The surface this binder covers, on a bacterial cupin type-1 domain-containing protein, is mostly loops. Proline, isoleucine and valine side chains make a hydrophobic patch, with several acidic residues around it.

Target sequence: MAKHDKCVIDPASSPVWEAPDGSRTVSPLIGPDECGANEMVTGLWILRPGHQSEPDIHPDAAEIYYVVSGEGKLLLDDEEYTVKEGMTVYIPQGVVHQTFNTGESDLGYYFIFAPPPGGPPRQEAESWNKIQ

The starting design is a 71-residue minibinder: MKRFVVPVLENYLIIDLDESEDESPDAISYVYVFVKPKSDPGAEPKFLREYELNREQFLNFKRKLEDYQAR

Predicted starting complex, target first:
């Protein structure tokens, strides 16, 4: 067995979970359960047109988004920002955030939490539907 | 337990702080996060997440919430 066979991940082989209202999906890629990583968790997150995330806050982890596709609005505390493909976002620990897809195509983030946040991931806690 | 209610556009983010009575650095305090739409004031808040924080993490977060509330 290759020493690092879990370190190179094809998203086509990773699960995809969809929120009950069909608004968004998440595909966990790197983390303790995926590959034994304890330093961070990462994944792909898709928000469908005309939808928004719920507001969120992480007192124990910082977050990064890399915008892989689309465009939209990002709220950080009470400040609004336009985000689009190619941009990078840093969300400091304890900053309220919420994303809105005001466009006509999917808005995609590659997200990173560092360190891994506490508690179960949202798709597990809310019994999201496995679609891949 | 102390509750903070943070308005976020069309929602309220509701944050409950359960501070440990133990003041040691490794004492664990809890944070519970809920969301509730402003449009449905009778709705039960939706539980999002629970966090376990050591004392430094907890006090830093509590101060941030207190600063936000003071605005």
């Amino acid at each position: 067995m290759a020493k690092h066979d879990k370190c190179v991940i094809d998203p086509a082989s990773s699960p995809v979970w969809e929120a009950p209202d069909g608004s968004r999906t998440v595909s966990p890629l790197i983390g303790p359960d995926e590959c034994g990583a304890n330093e961070m968790v990462t994944g792909l997150w898709i928000l469908r047109p005309g939808h928004q995330s719920e507001p969120d806050i992480h007192p124990d982890a910082a977050e990064i988004y890399y915008v892989v596709s689309g465009e939209g609005k990002l709220l950080l505390d009470d400040e609004e920002y336009t985000v689009k493909e190619g941009m990078t976002v840093y969300i400091p620990q304890g900053v309220v955030h919420q994303t809105f897809n005001t466009g006509e195509s999917d808005l995609g983030y590659y997200f990173i939490f560092a360190p891994p946040p506490g508690g179960p991931p949202r798709q597990e806690a809310e019994s999201w539907n496995k679609i891949q | 337990m102390k509750r903070f209610v943070v308005p976020v556009l069309e929602n309220y983010l509701i944050i409950d702080l359960d501070e440990s009575e133990d003041e040691s650095p490794d004492a664990i305090s809890y944070v519970y996060v809920f969301v509730k739409p402003k449009s449905d004031p009778g709705a039960e808040p939706k539980f999002l997440r629970e966090y376990e924080l050591n004392r430094e993490q907890f006090l830093n977060f509590k101060r941030k919430l207190e600063d936000y509330q003071a605005r």

Every structure and binding effect here is computed, not measured.

At the start, binder residues V8, N11, L13, I15, V33 and V35 together cover target P55, I57 and V96. The binder's fourth strand runs alongside target E54 through D60, and its helix reaches target G94. Each design is made from the current lead, initially the starting sequence, and compared with it.

Suppose the budget covers only designs that improve binding. Does K46->Y with L53->K qualify? It doesn't; predicted binding falls sharply. In the current lead, K46 forms salt bridges with target E54 and E126, while L53 rests against target P59 and D60. The new design has no reliable placement, but tyrosine cannot keep those salt bridges, and lysine is a poor match for leucine's branched, greasy shape. Either could be costly.

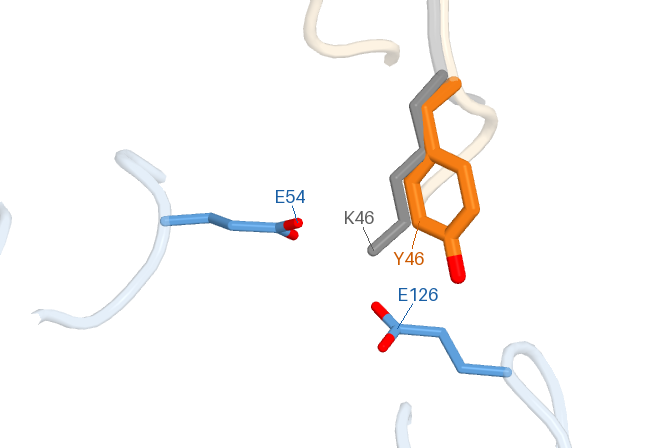
K46->Y with target E54 and E126, showing the old side chain in gray, the new one in orange and target residues in blue. These views use one predicted model apiece and draw its polar contacts as dashes; only those that persist from model to model count as bonds in the text.

Is L13->R with K64->Y a better binder, a worse one, or equivalent? A far worse one, by prediction. Binder L13 sits among target P55, I57 and V96, and K64 lies against target G94 and V95. The new contacts are uncertain, though pushing a charge into the hydrophobic patch is a plausible problem.

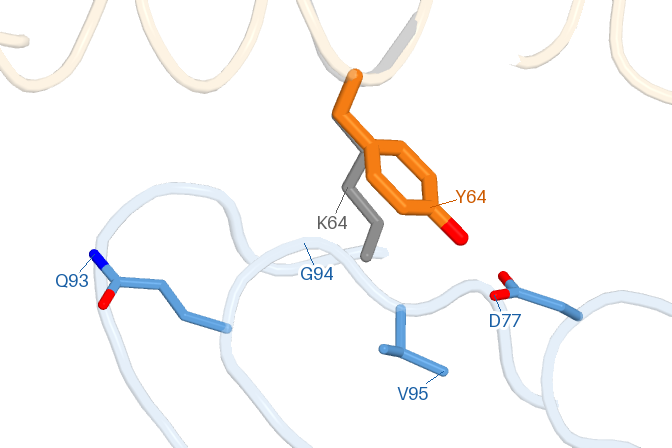
K64->Y laid onto the earlier design's pose, with target D77, Q93, G94 and V95.

Would a design with V8->I and K64->S lose its grip? Yes, its modelled grip loosens. Binder V8 touches target P55 and V96. Isoleucine may crowd that spot, and serine may be too short to replace lysine on the helix, but no trustworthy complex emerges to check either idea.

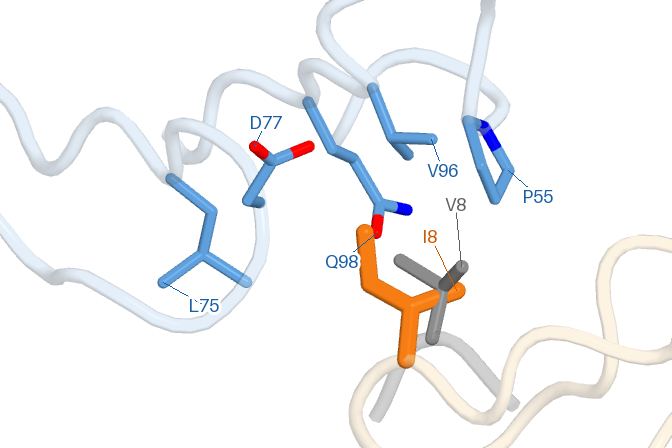
V8->I with target P55, L75, V96 and Q98.

What are K46->E and E50->I likely to do to binding? They are predicted to diminish it. Binder E50 only grazes target G118 and G119, whereas K46 pairs with target E54 and E126. Reversing that charge could turn attraction into repulsion, although the new arrangement is unresolved.

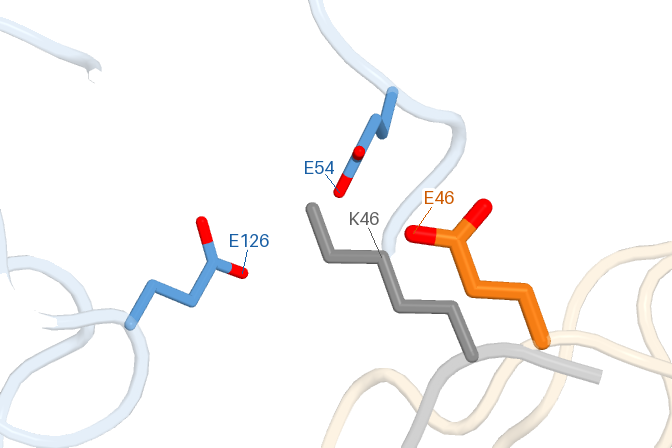
K46->E with target E54 and E126.

Would L9->G with K64->L bind any differently from the current lead? No, predicted binding is essentially the same, and neither mutation is kept. Binder L9 rests on target L75 and F100, while glycine merely brushes target L75 and Q98. Position 64 trades target G94 and V95 for Q93, and binder K46 loses its salt bridge to target E126. These peripheral contacts seem to have some give.

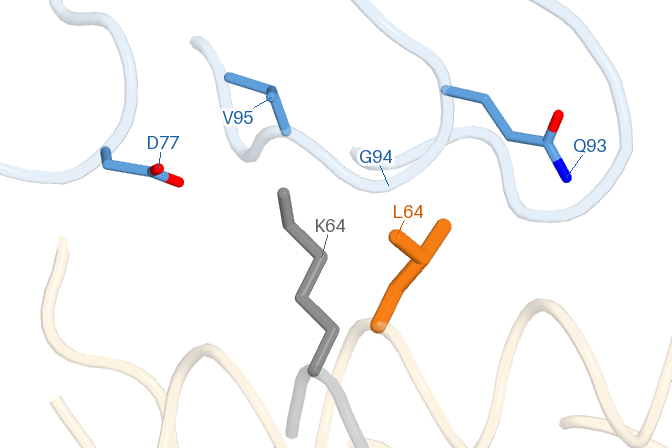
K64->L with target D77, Q93, G94 and V95.

Does V35->H with F61->Y earn a place in the budget? It doesn't; computed binding goes down. Binder V35 meets target P55, and F61 nestles against target I57, P59 and G94. Both mutations add polarity to largely nonpolar contacts, a possible cause, though the design cannot be placed with confidence.

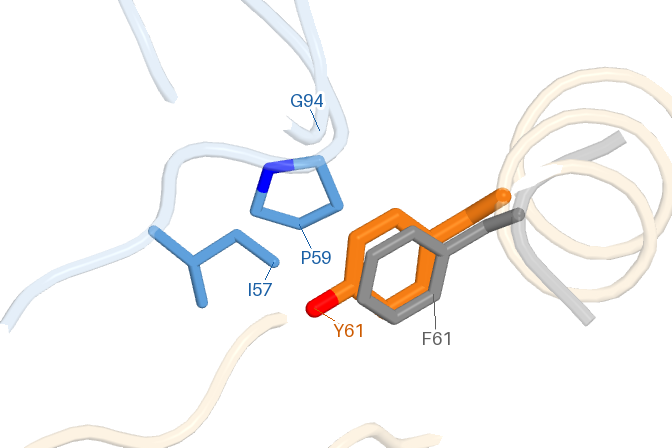
F61->Y with target I57, P59 and G94.

How does L48->T with K64->Y rate: better, worse or equivalent? It is predicted to be a worse binder. Binder L48 only skims target E54, P55, R122 and E126, and the new contacts are unclear. Both designs containing K64->Y fare badly, which casts suspicion on the tyrosine without isolating it.

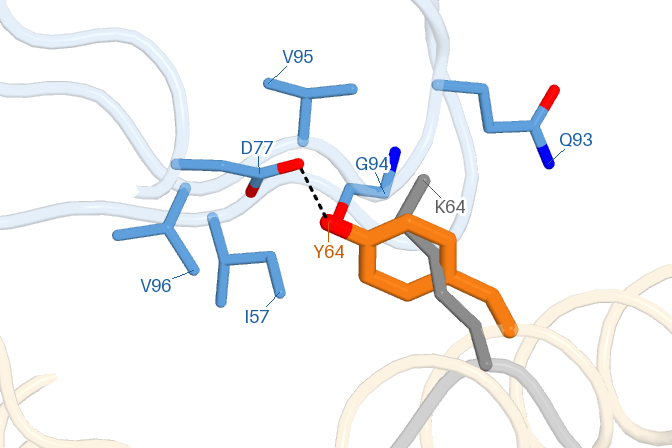
K64->Y with target residues including D77, Q93, G94 and V95.

If N11->I and R49->D were made, would the binder's hold loosen? Yes, it is expected to loosen greatly. Binder N11 lies against target P55, and R49 forms a salt bridge with target D56. No dependable bound structure results, but aspartate would presumably repel target D56, even if it suits nearby target R122 better.

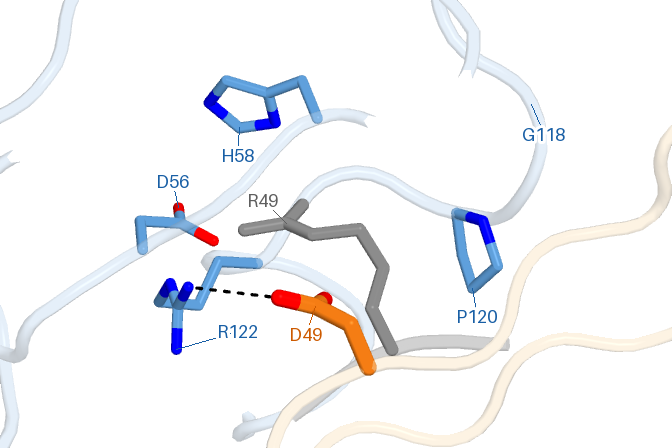
R49->D with target D56, H58 and R122.

What should we expect from E10->P with Y30->D? Weaker predicted binding. Neither original residue touches the target steadily, and the design's placement is uncertain, so contacts don't explain this result.

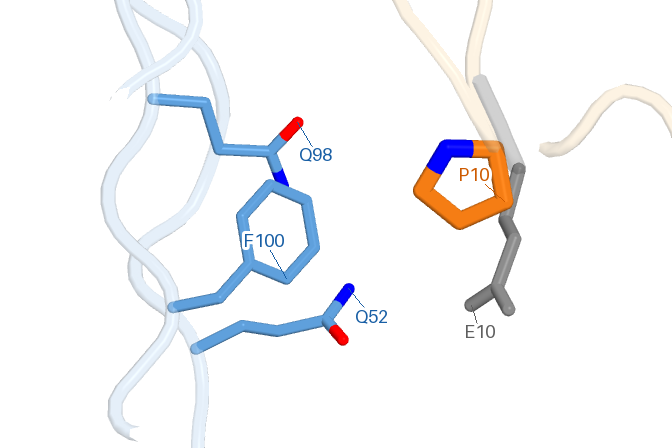
E10->P with target Q52, Q98 and F100.

Would Y30->P with K64->R change how well the binder holds on? No, the prediction is about the same, so the current lead stays. Position 30 still makes no steady contact. Arginine keeps lysine's packing against target G94 and V95, adding a salt bridge to target D77 and a hydrogen bond to the G94 backbone. Meanwhile, binder K46 stops packing against target E126. Extra polar contacts need not bring a net gain.

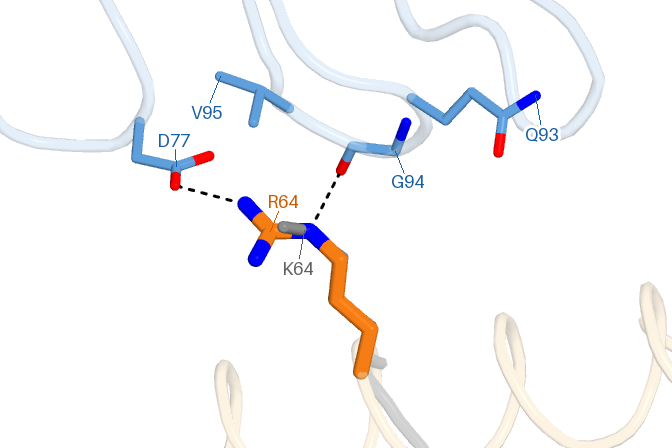
K64->R with target D77, Q93, G94 and V95.

Is E52->K with K64->L worth paying for? It isn't; modelled binding drops. Position 52 has no lasting target contact before or after, and leucine at 64 only grazes target G94, giving up lysine's packing. That may contribute, but K64->L is tolerated alongside L9->G, so the charge reversal could matter too.

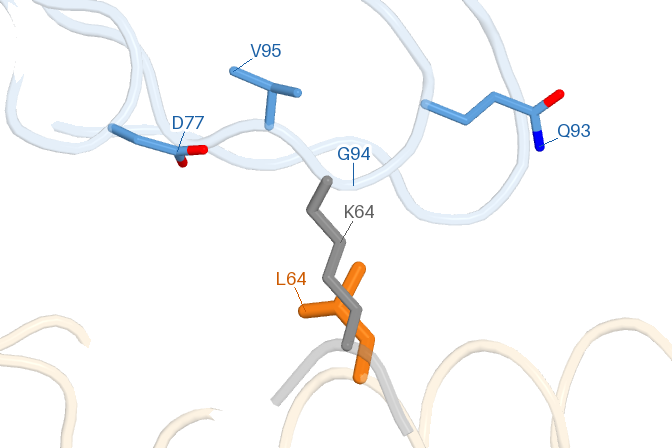
K64->L with target D77, Q93, G94 and V95.

Take V8->W with V35->R: better, worse or equivalent? A worse binder, according to the prediction. Tryptophan keeps valine's contacts with target P55 and V96, reaches target L75, D77 and H97, and hydrogen-bonds to target Q98. Arginine stays on target P55 and gains a salt bridge to target E54. However, packing is lost between binder N11 and target P55, binder L13 and target I57, and binder K46 and target E126. The bulky newcomers may be prying their neighbours away.

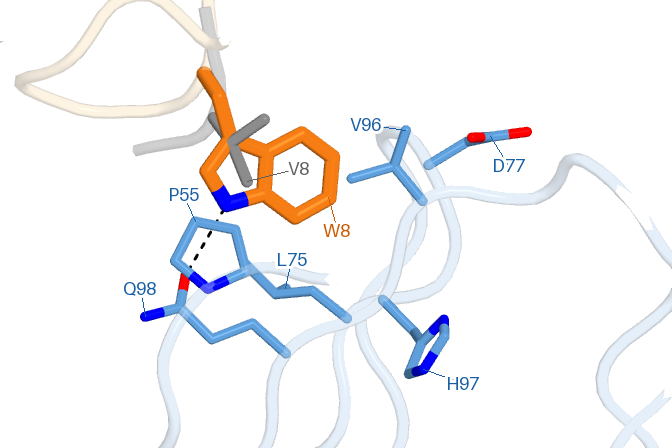
V8->W with target P55, L75, D77, V96, H97 and Q98.

Would L48->K with R49->F cost the binder some grip? Yes, its computed grip slackens. Binder L48 has little contact to lose, but phenylalanine cannot reproduce R49's salt bridge to target D56. With no convincing model of the complex, that explanation remains tentative.

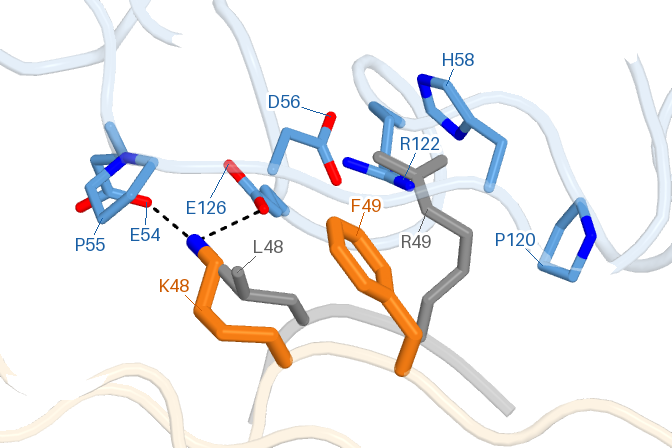
R49->F and L48->K with target E54, P55, D56, R122 and E126.

What is I15->V with Y51->S likely to do? It is predicted to enhance binding greatly, and this design becomes the current lead. Valine only brushes target I57, where isoleucine packs against it. Serine stays against target P59 and D60 but gives up tyrosine's hydrogen bonds to target H58 and the I57 backbone. Binder R49 now hydrogen-bonds to that backbone, and binder V31 meets target P59. Smaller side chains may let the sheet settle better onto the loop, although neither mutation can take the credit alone.

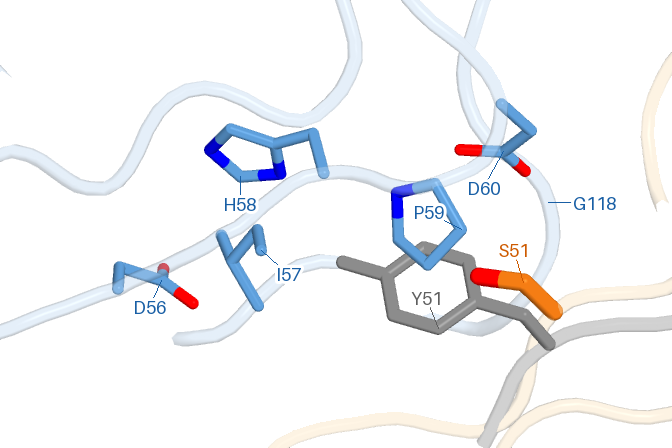
Y51->S with target D56, I57, H58, P59 and D60.

Would N11->V with R49->K bind any differently from this new lead? Yes, far more weakly in the prediction. Binder N11 touches target P55, while R49 engages both target D56 and the I57 backbone. Lysine keeps the charge but lacks arginine's broad, hydrogen-bonding tip, so it may be unable to do both jobs. The new geometry is uncertain, and losing N11 could also hurt.

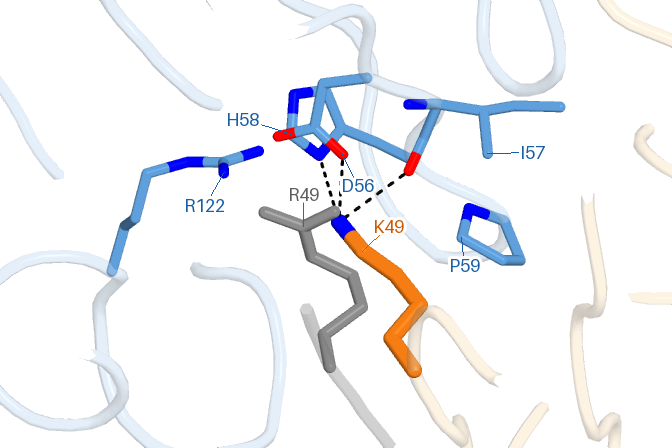
R49->K with target D56, I57, H58, P59 and R122.

On an improvements-only budget, does L13->K with L53->I qualify? It doesn't; expected binding plunges. Binder L13 now contacts target P55, D56, I57 and V96, and L53 sits on target P59 and D60. The design finds no clear binding position. As with L13->R, a charge in the patch is suspect, though isoleucine's different branching may also fit poorly.

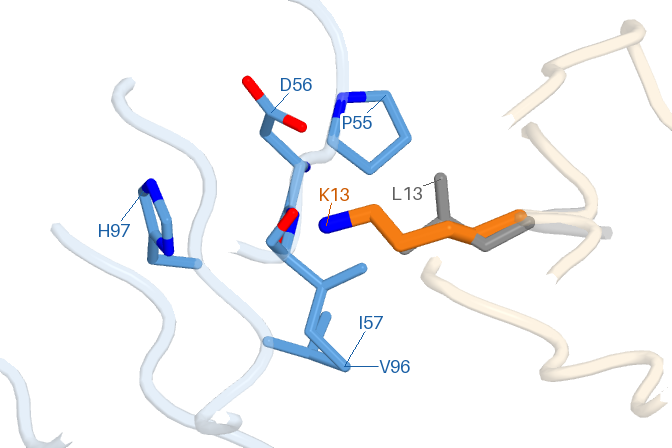
L13->K laid onto the earlier design's pose, with target P55, D56, I57 and V96.

Is L9->V with Q69->M better, worse or equivalent? It is a better predicted binder, and both mutations are kept. Valine retains leucine's contact with target F100 and lets go of target L75. Position 69 makes no steady target contact either way, so the contacts offer no clear reason for the gain.

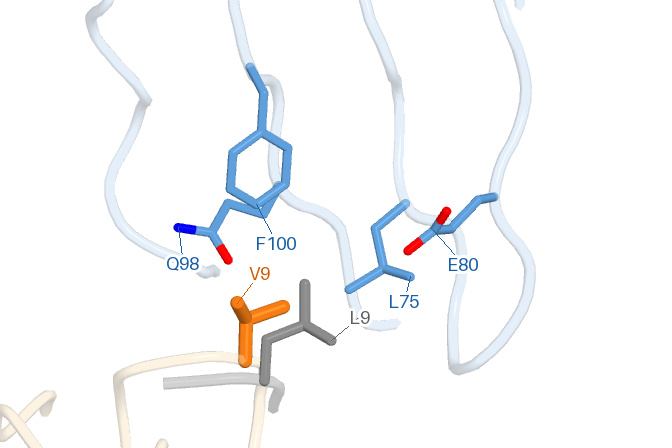
L9->V with target L75, E80, Q98 and F100.

The best design overall carries L9->V, I15->V, Y51->S and Q69->M. It has a confidently modelled interface and is predicted to bind far better than the start.

Its sequence is: MKRFVVPVVENYLIVDLDESEDESPDAISYVYVFVKPKSDPGAEPKFLRESELNREQFLNFKRKLEDYMAR

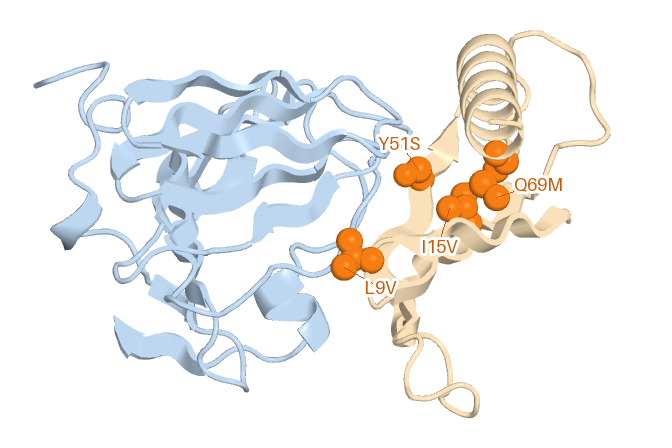
The final complex, with the target in pale blue, the binder in pale orange and side chains that differ from the start as orange spheres.

For this target, the predictions favor a closely fitted, mostly nonpolar face over its P55, I57, P59 and V96. Binder V8, L13, V31, V33, V35, L53 and F61 supply it, with N11 alongside and V9 reaching target F100. They also favor positive charges facing the acidic rim: binder K46 at target E54 and E126, R71 at target D78, and arginine at 49 for target D56 and the I57 backbone. The largest predicted gain comes from pairing smaller residues at 15 and 51, and in the final design S51 hydrogen-bonds to target D60. Binder position 64 is more forgiving, accepting arginine or, in one combination, leucine.

Because the mutations come in pairs, the warnings are inferences. The predictions disfavor designs that put charge at binder position 13, remove K46 or R49, or add bulk or polarity at 8, 35 and 61. They favor side chains that let the whole face sit well over ones that simply reach more of the target.